# Shaping a nanobody against a YdhG-like protein

A methionine sits in a loop of the target, a YdhG-like domain-containing protein, and offers a flexible, nonpolar side chain to an approaching nanobody. Nearby strands add aromatic and charged groups to the site. All structures and binding changes described here come from computation, not from experiment.

Target sequence: MNKKVLEYINKQKPSQKEIIERLRDIILRTYPDIEEELKMGVPWYEGKYYIVGLKDHVNLGFSIEGLSEEEKKLFEGTGKTMKHIKIFSPEEINEEKIVKLLKVVRKV

Starting nanobody: EVQLVESGGGLVQPGRSLTLSCAASGFAVGDATVGWYRQAPGKQRELVAAIFDEDTRYADSVKGRFTISRDNAKNSIYLQMNSLRPEDTALYYCAALRMSRTSDYWGQGTQVTVSS

Modelled complex:
């Protein structure tokens, strides 16, 4: 358990904390050996994913480098190297969908 | 070669403003996650502000007073610091993240001192 990531999560508003905890759990269960660190004030996962709590939602960020144009359509945002999906409540979390997106980016 | 060069630090009185600049070379600032960190004497380095894609994030201690921005045409990152306080005294660093962990880049830092 990365202590700095835990401190970040514990500072979030209750609903955002729950979203972030569940997204983190999905990432760690999908890739048990994935490196987790705090960079730019948020959890990062081997430069491929990040989780950031914002005013009224949570973004799960994804590296889109090397993805086809069709694959990039699965994600939101205008970034050229990173895109995201927005999650406004715990009820919006679909683990099967999240795992699919993680694997599209990591290709495994 | 990636370089980040900060400028704009100095000695200012409490309540005043400063703008820090970070000139980047070797990559496009629009393609990276970029931010500002600071380290006060005897303290750990802390994030001040960052830009993630289209979103920004600020440390609680600076919200409402500091604004991060970038100018893709000048390939530069800025930190506008208003209503400066003595506790903002620190060495301020520009930072950029690539997708790889081995590509984290830092500037040399610029000193901001807020004192009467």
């Amino acid at each position: 358990m990365n202590k700095k990531v835990l401190e970040y999560i514990n500072k979030q508003k209750p609903s955002q904390k729950e979203i972030i905890e569940r997204l983190r759990d999905i990432i760690l269960r999908t890739y048990p050996d994935i490196e987790e660190e705090l960079k730019m004030g948020v959890p990062w996962y081997e430069g491929k994913y990040y989780i950031v709590g914002l005013k009224d939602h949570v973004n799960l960020g994804f590296s889109i480098e090397g993805l086809s144009e069709e694959e990039k359509k699965l994600f939101e945002g205008t970034g050229k190297t990173m895109k995201h999906i927005k999650i406004f409540s715990p009820e919006e979390i679909n683990e099967e969908k999240i795992v699919k997106l993680l694997k599209v980016v990591r290709k495994v | 070669e990636v370089q980040l060069v900060e400028s704009g630090g100095g000695l200012v009185q409490p309540g005043r403003s400063l703008t820090l600049s970070c000139a980047a070379s070797g990559f496009a600032v629009g393609d990276a996650t970029v931010g500002w960190y600071r380290q006060a004497p005897g303290k750990q380095r802390e994030l001040v502000a960052a830009i993630f894609d289209e979103d920004t994030r600020y440390a609680d201690s600076v919200k409402g007073r500091f604004t991060i921005s970038r100018d893709n045409a000048k390939n530069s990152i800025y930190l506008q610091m208003n209503s400066l306080r003595p506790e903002d005294t620190a060495l301020y660093y520009c930072a950029a993240l690539r997708m790889s962990r081995t590509s984290d880049y830092w500037g040399q830092g610029t000193q901001v001192t807020v004192s009467s």

Numbering runs sequentially along each chain, without an antibody scheme. The methionine is target Met40, and binder Thr33, Tyr37, Leu47, Phe52 and Leu97 initially gather around it. Each trial alters the current lead, the best binder so far, beginning with this starting design.

## 1. Position 101

Glutamate in place of Arg101, in CDR3, is predicted to leave binding about the same. The arginine forms salt bridges with target Glu35 and Glu37 but lies near the like-charged Lys39. Glutamate finds no steady partner, while binder Thr102 gains a backbone hydrogen bond to target Lys39, so losses and gains may cancel.

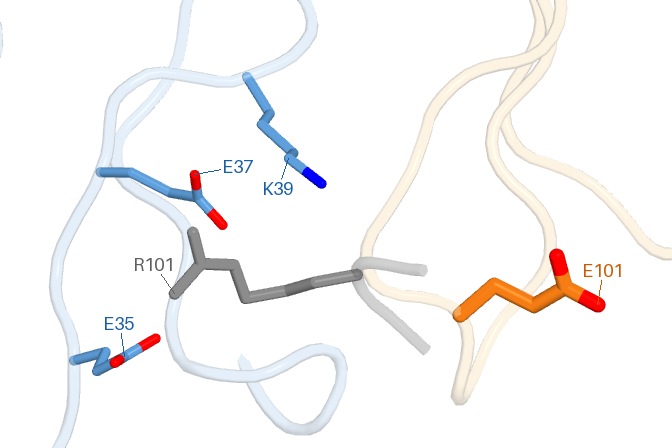
Glutamate (new, orange) in place of Arg101 (old, gray), with target Glu35, Glu37 and Lys39 (blue). In every panel, a dashed line is a polar contact in that particular model; the text counts only contacts that most of the models share.

## 2. Position 57

With glycine in place of Arg57, in CDR2, predicted binding hardly moves. Packing against target Tyr8 and Val42 disappears, perhaps offset by new contacts from binder Asp31 to target Lys80 and from binder Ser100 to target Glu65.

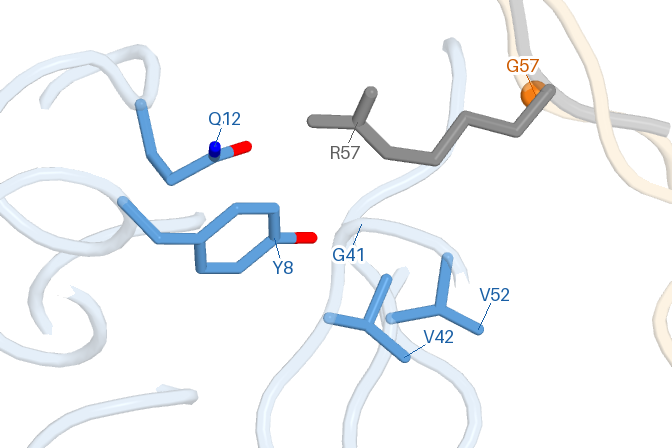
Glycine in place of Arg57, with target Tyr8, Val42 and Val52.

## 3. Position 35

Serine in place of Gly35, in CDR1, is predicted to impair binding. The glycine only grazes target Met40, and the serine variant cannot be placed reliably on the target. Glycine has no side chain, so even a small addition may crowd this spot.

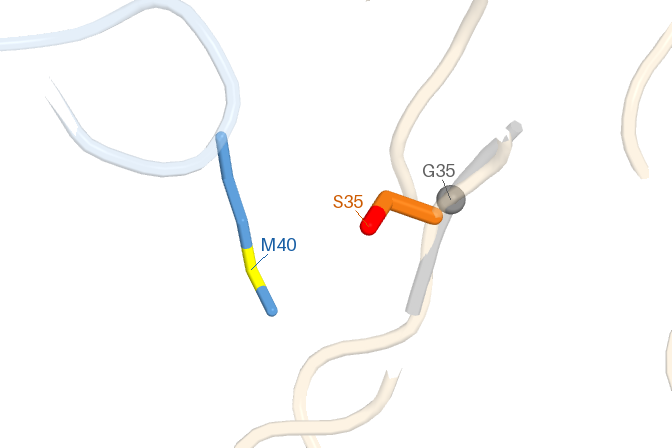
Serine in place of Gly35, with target Met40.

## 4. Position 55

Glutamate in place of Asp55, in CDR2, makes little difference to predicted binding. The longer acid still rests against target Leu54 but loses the hydrogen bond to Asn59. New hydrogen bonds from binder Ser100 and Thr102 may compensate.

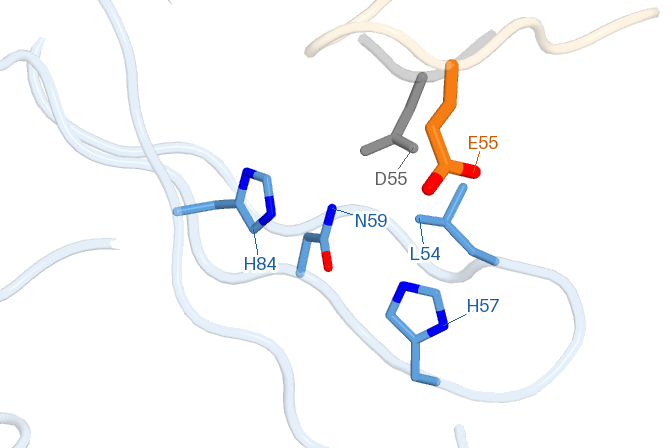
Glutamate in place of Asp55, with target Leu54 and Asn59.

## 5. Positions 35 and 104

Leucine in place of Gly35, together with glutamate in place of Asp104 in CDR3, is predicted to impair binding severely. In the current lead, Asp104 forms a salt bridge with target Lys39, but the variant gives no dependable structure for comparison. Crowding near target Met40 is plausible, though the two effects cannot be separated.

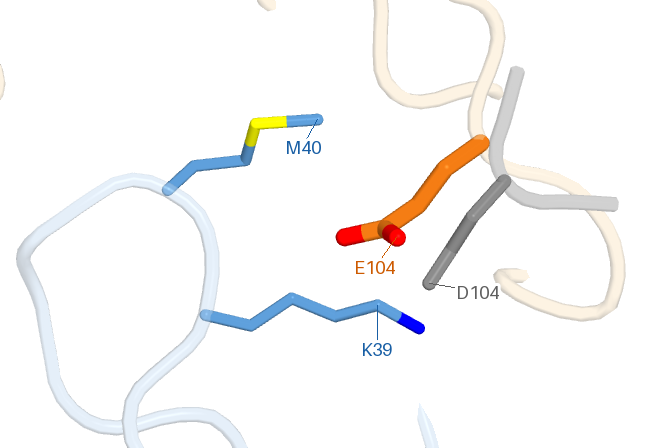
Glutamate in place of Asp104, with target Lys39 and Met40.

## 6. Position 35

Tyrosine in place of Gly35 greatly impairs predicted binding. The arrangement of the complex becomes uncertain. A phenol ring probably needs far more room than glycine leaves beside target Met40.

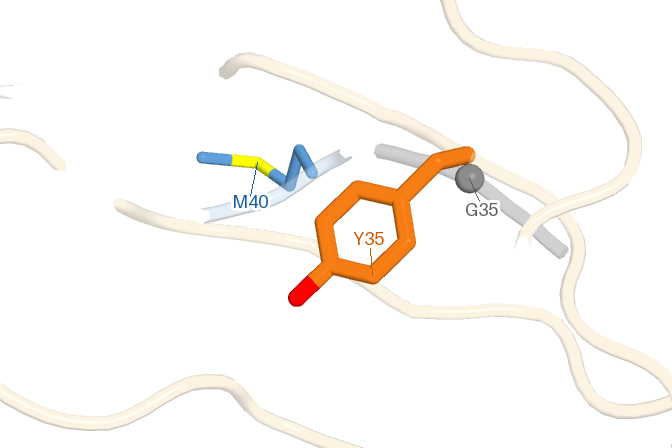
Tyrosine in place of Gly35, with target Met40.

## 7. Position 33

Aspartate in place of Thr33, in CDR1, is predicted to impair binding sharply. Threonine lies against target Met40 and Trp44, whereas the variant has no trustworthy placement. A likely reason is the cost of stripping water from a carboxylate to set it against nonpolar groups.

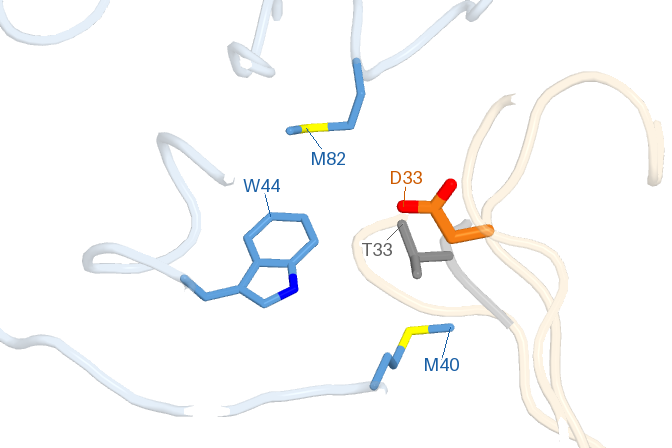
Aspartate in place of Thr33, with target Met40, Trp44 and Met82.

## 8. Position 50

With tyrosine in place of Ala50, in CDR2, predicted binding is badly impaired. Alanine just brushes target Met40, and no convincing complex emerges with the ring. Such light contact need not mean there is space to fill.

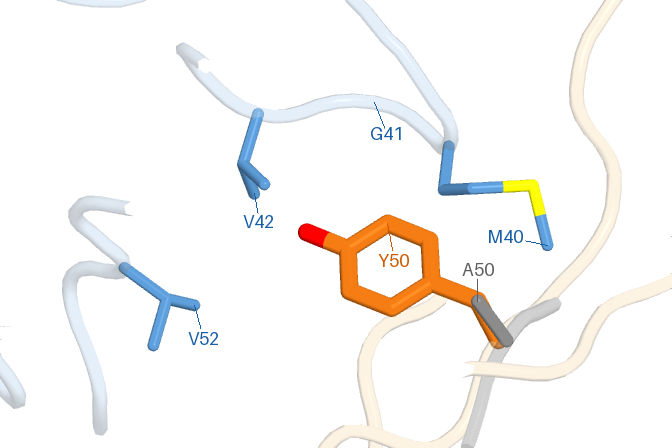
Tyrosine in place of Ala50, with target Met40, Gly41, Val42 and Val52.

## 9. Positions 52 and 97

Isoleucine in place of Phe52 in CDR2, with phenylalanine in place of Leu97 in CDR3, is predicted to improve binding. Both positions keep their target partners: Met40, Val42, Trp44 and Tyr50 for the first, and Lys39, Met40 and Trp44 for the second. Binder Asp53 trades a hydrogen bond to the target Gly79 backbone for one to Tyr50, and also meets target Met82.

Redistributing nonpolar bulk may give a closer fit, but neither substitution can take the credit alone. Both are carried forward in the current lead.

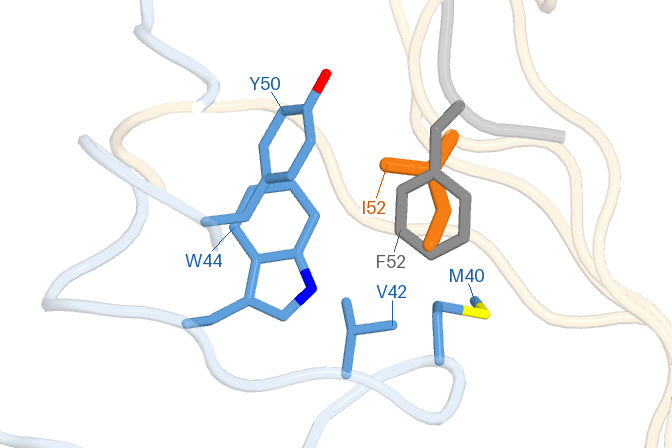
Isoleucine in place of Phe52, with target Met40, Val42, Trp44 and Tyr50.

## 10. Position 104

Leucine in place of Asp104 leaves predicted binding essentially unchanged. The packing and salt bridge with target Lys39 give way to a glancing contact with Met40. The charge pair may be worth little, as is common where water competes for the charges.

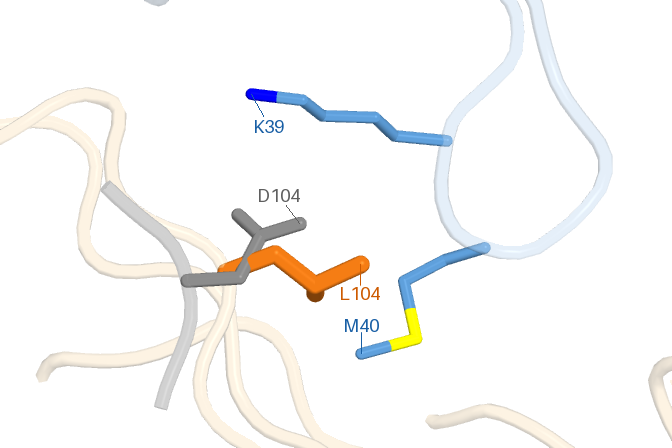
Leucine in place of Asp104, with target Lys39 and Met40.

## 11. Position 35

Phenylalanine in place of Gly35 is predicted to impair binding heavily. Glycine's faint contact with target Met40 gives way to an unreliable complex. Since tyrosine behaves similarly, bulk seems a likelier cause than polarity.

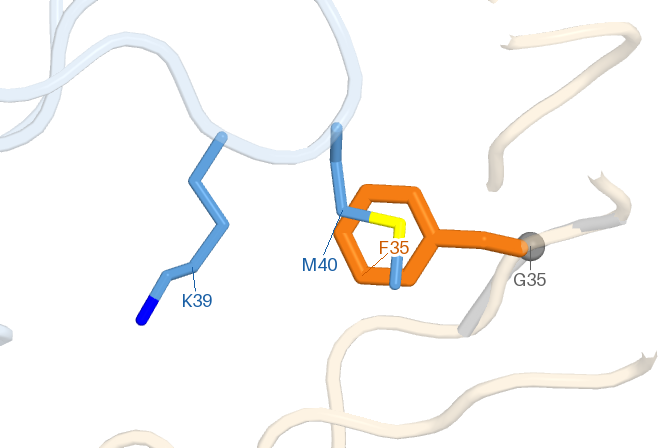
Phenylalanine in place of Gly35, laid onto the earlier design's pose, with target Lys39 and Met40.

## 12. Position 52

Tryptophan in place of Ile52 strongly impairs predicted binding. The indole reaches target Val52 but loses Trp44. Binder Thr33 also leaves target Trp44, and binder Asp53 loses its hydrogen bond to target Tyr50, suggesting that the large ring displaces its neighbours.

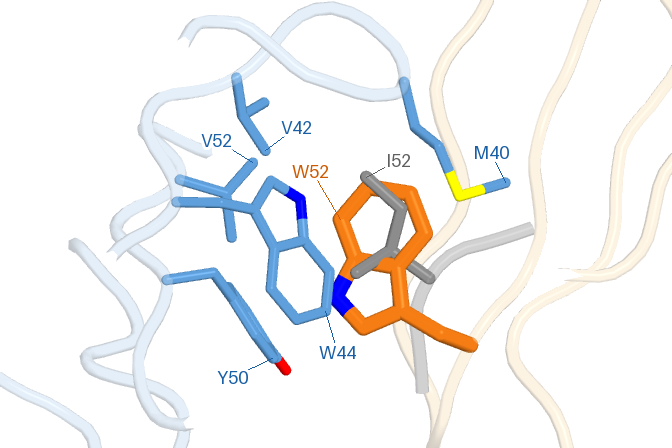
Tryptophan in place of Ile52, with target Met40, Val42, Trp44, Tyr50 and Val52.

## 13. Position 35

Valine in place of Gly35 is predicted to impair binding greatly. Valine makes fuller contact with target Met40, but binder Tyr37 loses its hydrogen bond to that residue's backbone. Binder Thr33 and Asp31 lose their packing against target Trp44 and Thr81, respectively. The added side chain may act as a wedge.

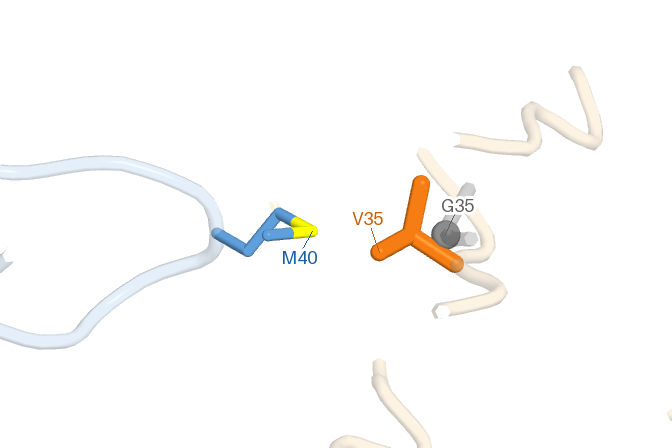
Valine in place of Gly35, with target Met40.

## 14. Position 54

Arginine in place of Glu54, in CDR2, is predicted to be roughly neutral. Contacts with target Gly77 and the Thr78 backbone go, but a hydrogen bond to Thr78 remains. A hydroxyl can both donate and accept, which may explain why either charge is tolerated.

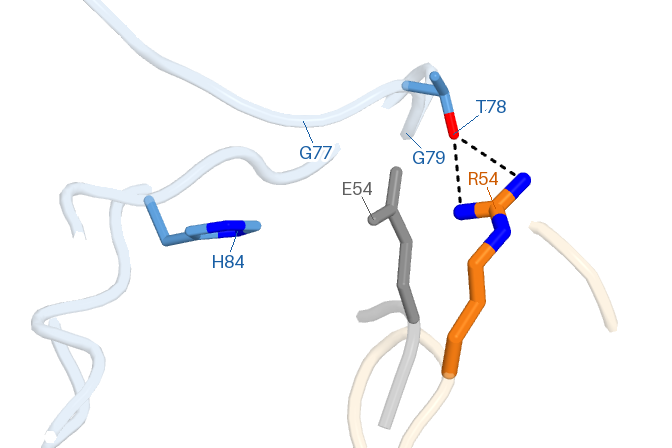
Arginine in place of Glu54, with target Gly77, Thr78, Gly79 and His84.

## 15. Position 97

Tyrosine in place of Phe97 improves predicted binding. The ring keeps its target partners Lys39, Met40 and Trp44. Binder Asp53 gains packing against target Tyr50, while binder Leu47 and Ala50 ease away from target Met40 and binder Asp31 loses its backbone hydrogen bond to target Thr81. The new hydroxyl shows no hydrogen bond to the target, so the contacts do not clearly explain the gain. Tyr97 joins the current lead.

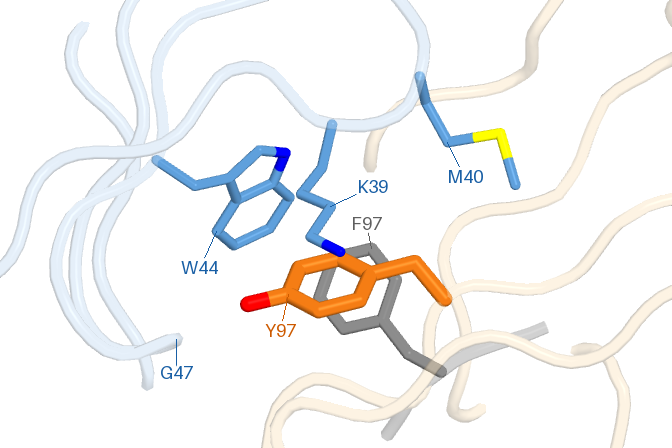
Tyrosine in place of Phe97, with target Lys39, Met40, Trp44 and Gly47.

## 16. Position 30

With arginine in place of Gly30, in CDR1, predicted binding stays about level. Either residue only skims target Thr81, which suggests a peripheral position with room to spare.

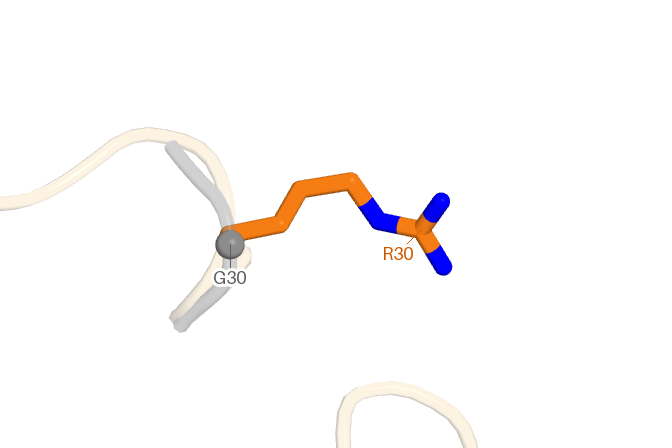
Arginine in place of Gly30, with no target residue close enough to be drawn.

## 17. Positions 100 and 104

Glycine in place of Ser100 and leucine in place of Asp104, both in CDR3, are together predicted to impair binding. Position 100 shifts its light contact from target Glu65 to Gly47, and leucine exchanges the salt bridge with target Lys39 for packing against Met40. Leucine alone is neutral in trial 10, so a loop loosened by glycine is one possibility, but that comparison uses an earlier lead.

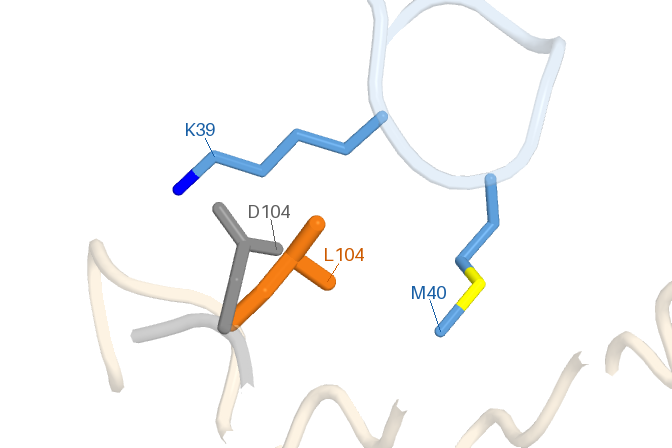
Leucine in place of Asp104, with target Lys39 and Met40.

## 18. Position 102

Serine in place of Thr102, in CDR3, impairs predicted binding. Threonine sits against target Glu46, which serine scarcely reaches, and binder Tyr97 loses its packing with target Met40. The missing methyl group may help to position the loop.

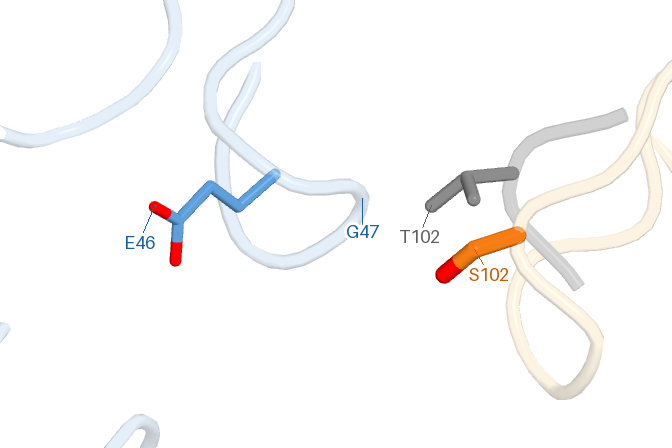
Serine in place of Thr102, with target Glu46 and Gly47.

## 19. Position 53

Glutamate in place of Asp53, in CDR2, is predicted to improve binding. It keeps the hydrogen bonds to target Tyr50 and His84 and extends its packing from Tyr50 and Met82 to Lys83 and His84. Binder Glu54 also meets target His84, giving up some contact with the target loop from Gly77 to Gly79. The extra methylene probably lets the acid cover more surface while holding its polar partners. Glu53 is carried forward.

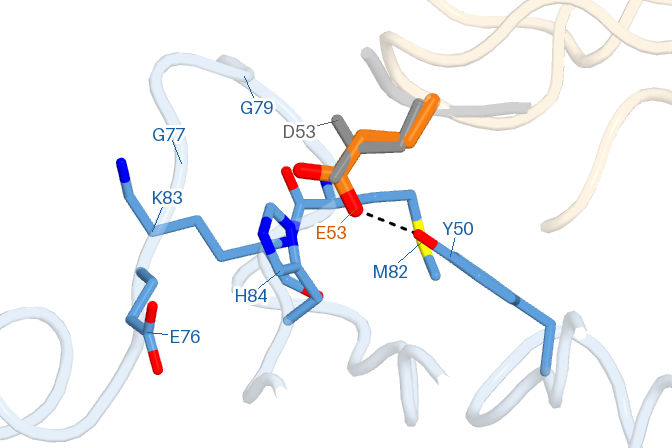
Glutamate in place of Asp53, with target Tyr50, Met82, Lys83 and His84.

## What this target wants from a binder

The best design overall comes from trial 19. It differs from the start by Ile52, Glu53 and Tyr97, and is predicted to bind far better.

Final nanobody: EVQLVESGGGLVQPGRSLTLSCAASGFAVGDATVGWYRQAPGKQRELVAAIIEEDTRYADSVKGRFTISRDNAKNSIYLQMNSLRPEDTALYYCAAYRMSRTSDYWGQGTQVTVSS

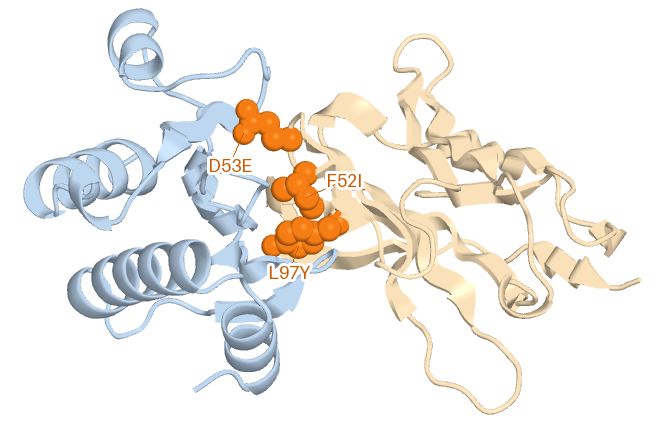
The whole final complex, with the target pale blue, the binder pale orange and the side chains that differ from the start as orange spheres.

The predictions favor a closely fitted, mostly nonpolar core. Binder Thr33 and an aromatic ring at 97, preferably tyrosine, cover target Met40 and Trp44, supported by binder Tyr37 and Met99. A medium-sized nonpolar residue at 52 suits target Val42 and Tyr50, although isoleucine's own contribution is never isolated. Beside this core, the predictions favor glutamate at 53, reaching target Tyr50 and His84, and threonine at 102 against target Glu46.

Binder positions 30, 54, 55, 57, 101 and 104 tolerate the single substitutions tried, with no predicted gain. Position 35 is best left as glycine, since every replacement tried fares worse. The predictions also argue against aspartate at 33, tyrosine at 50, tryptophan at 52, and glycine at 100 combined with leucine at 104.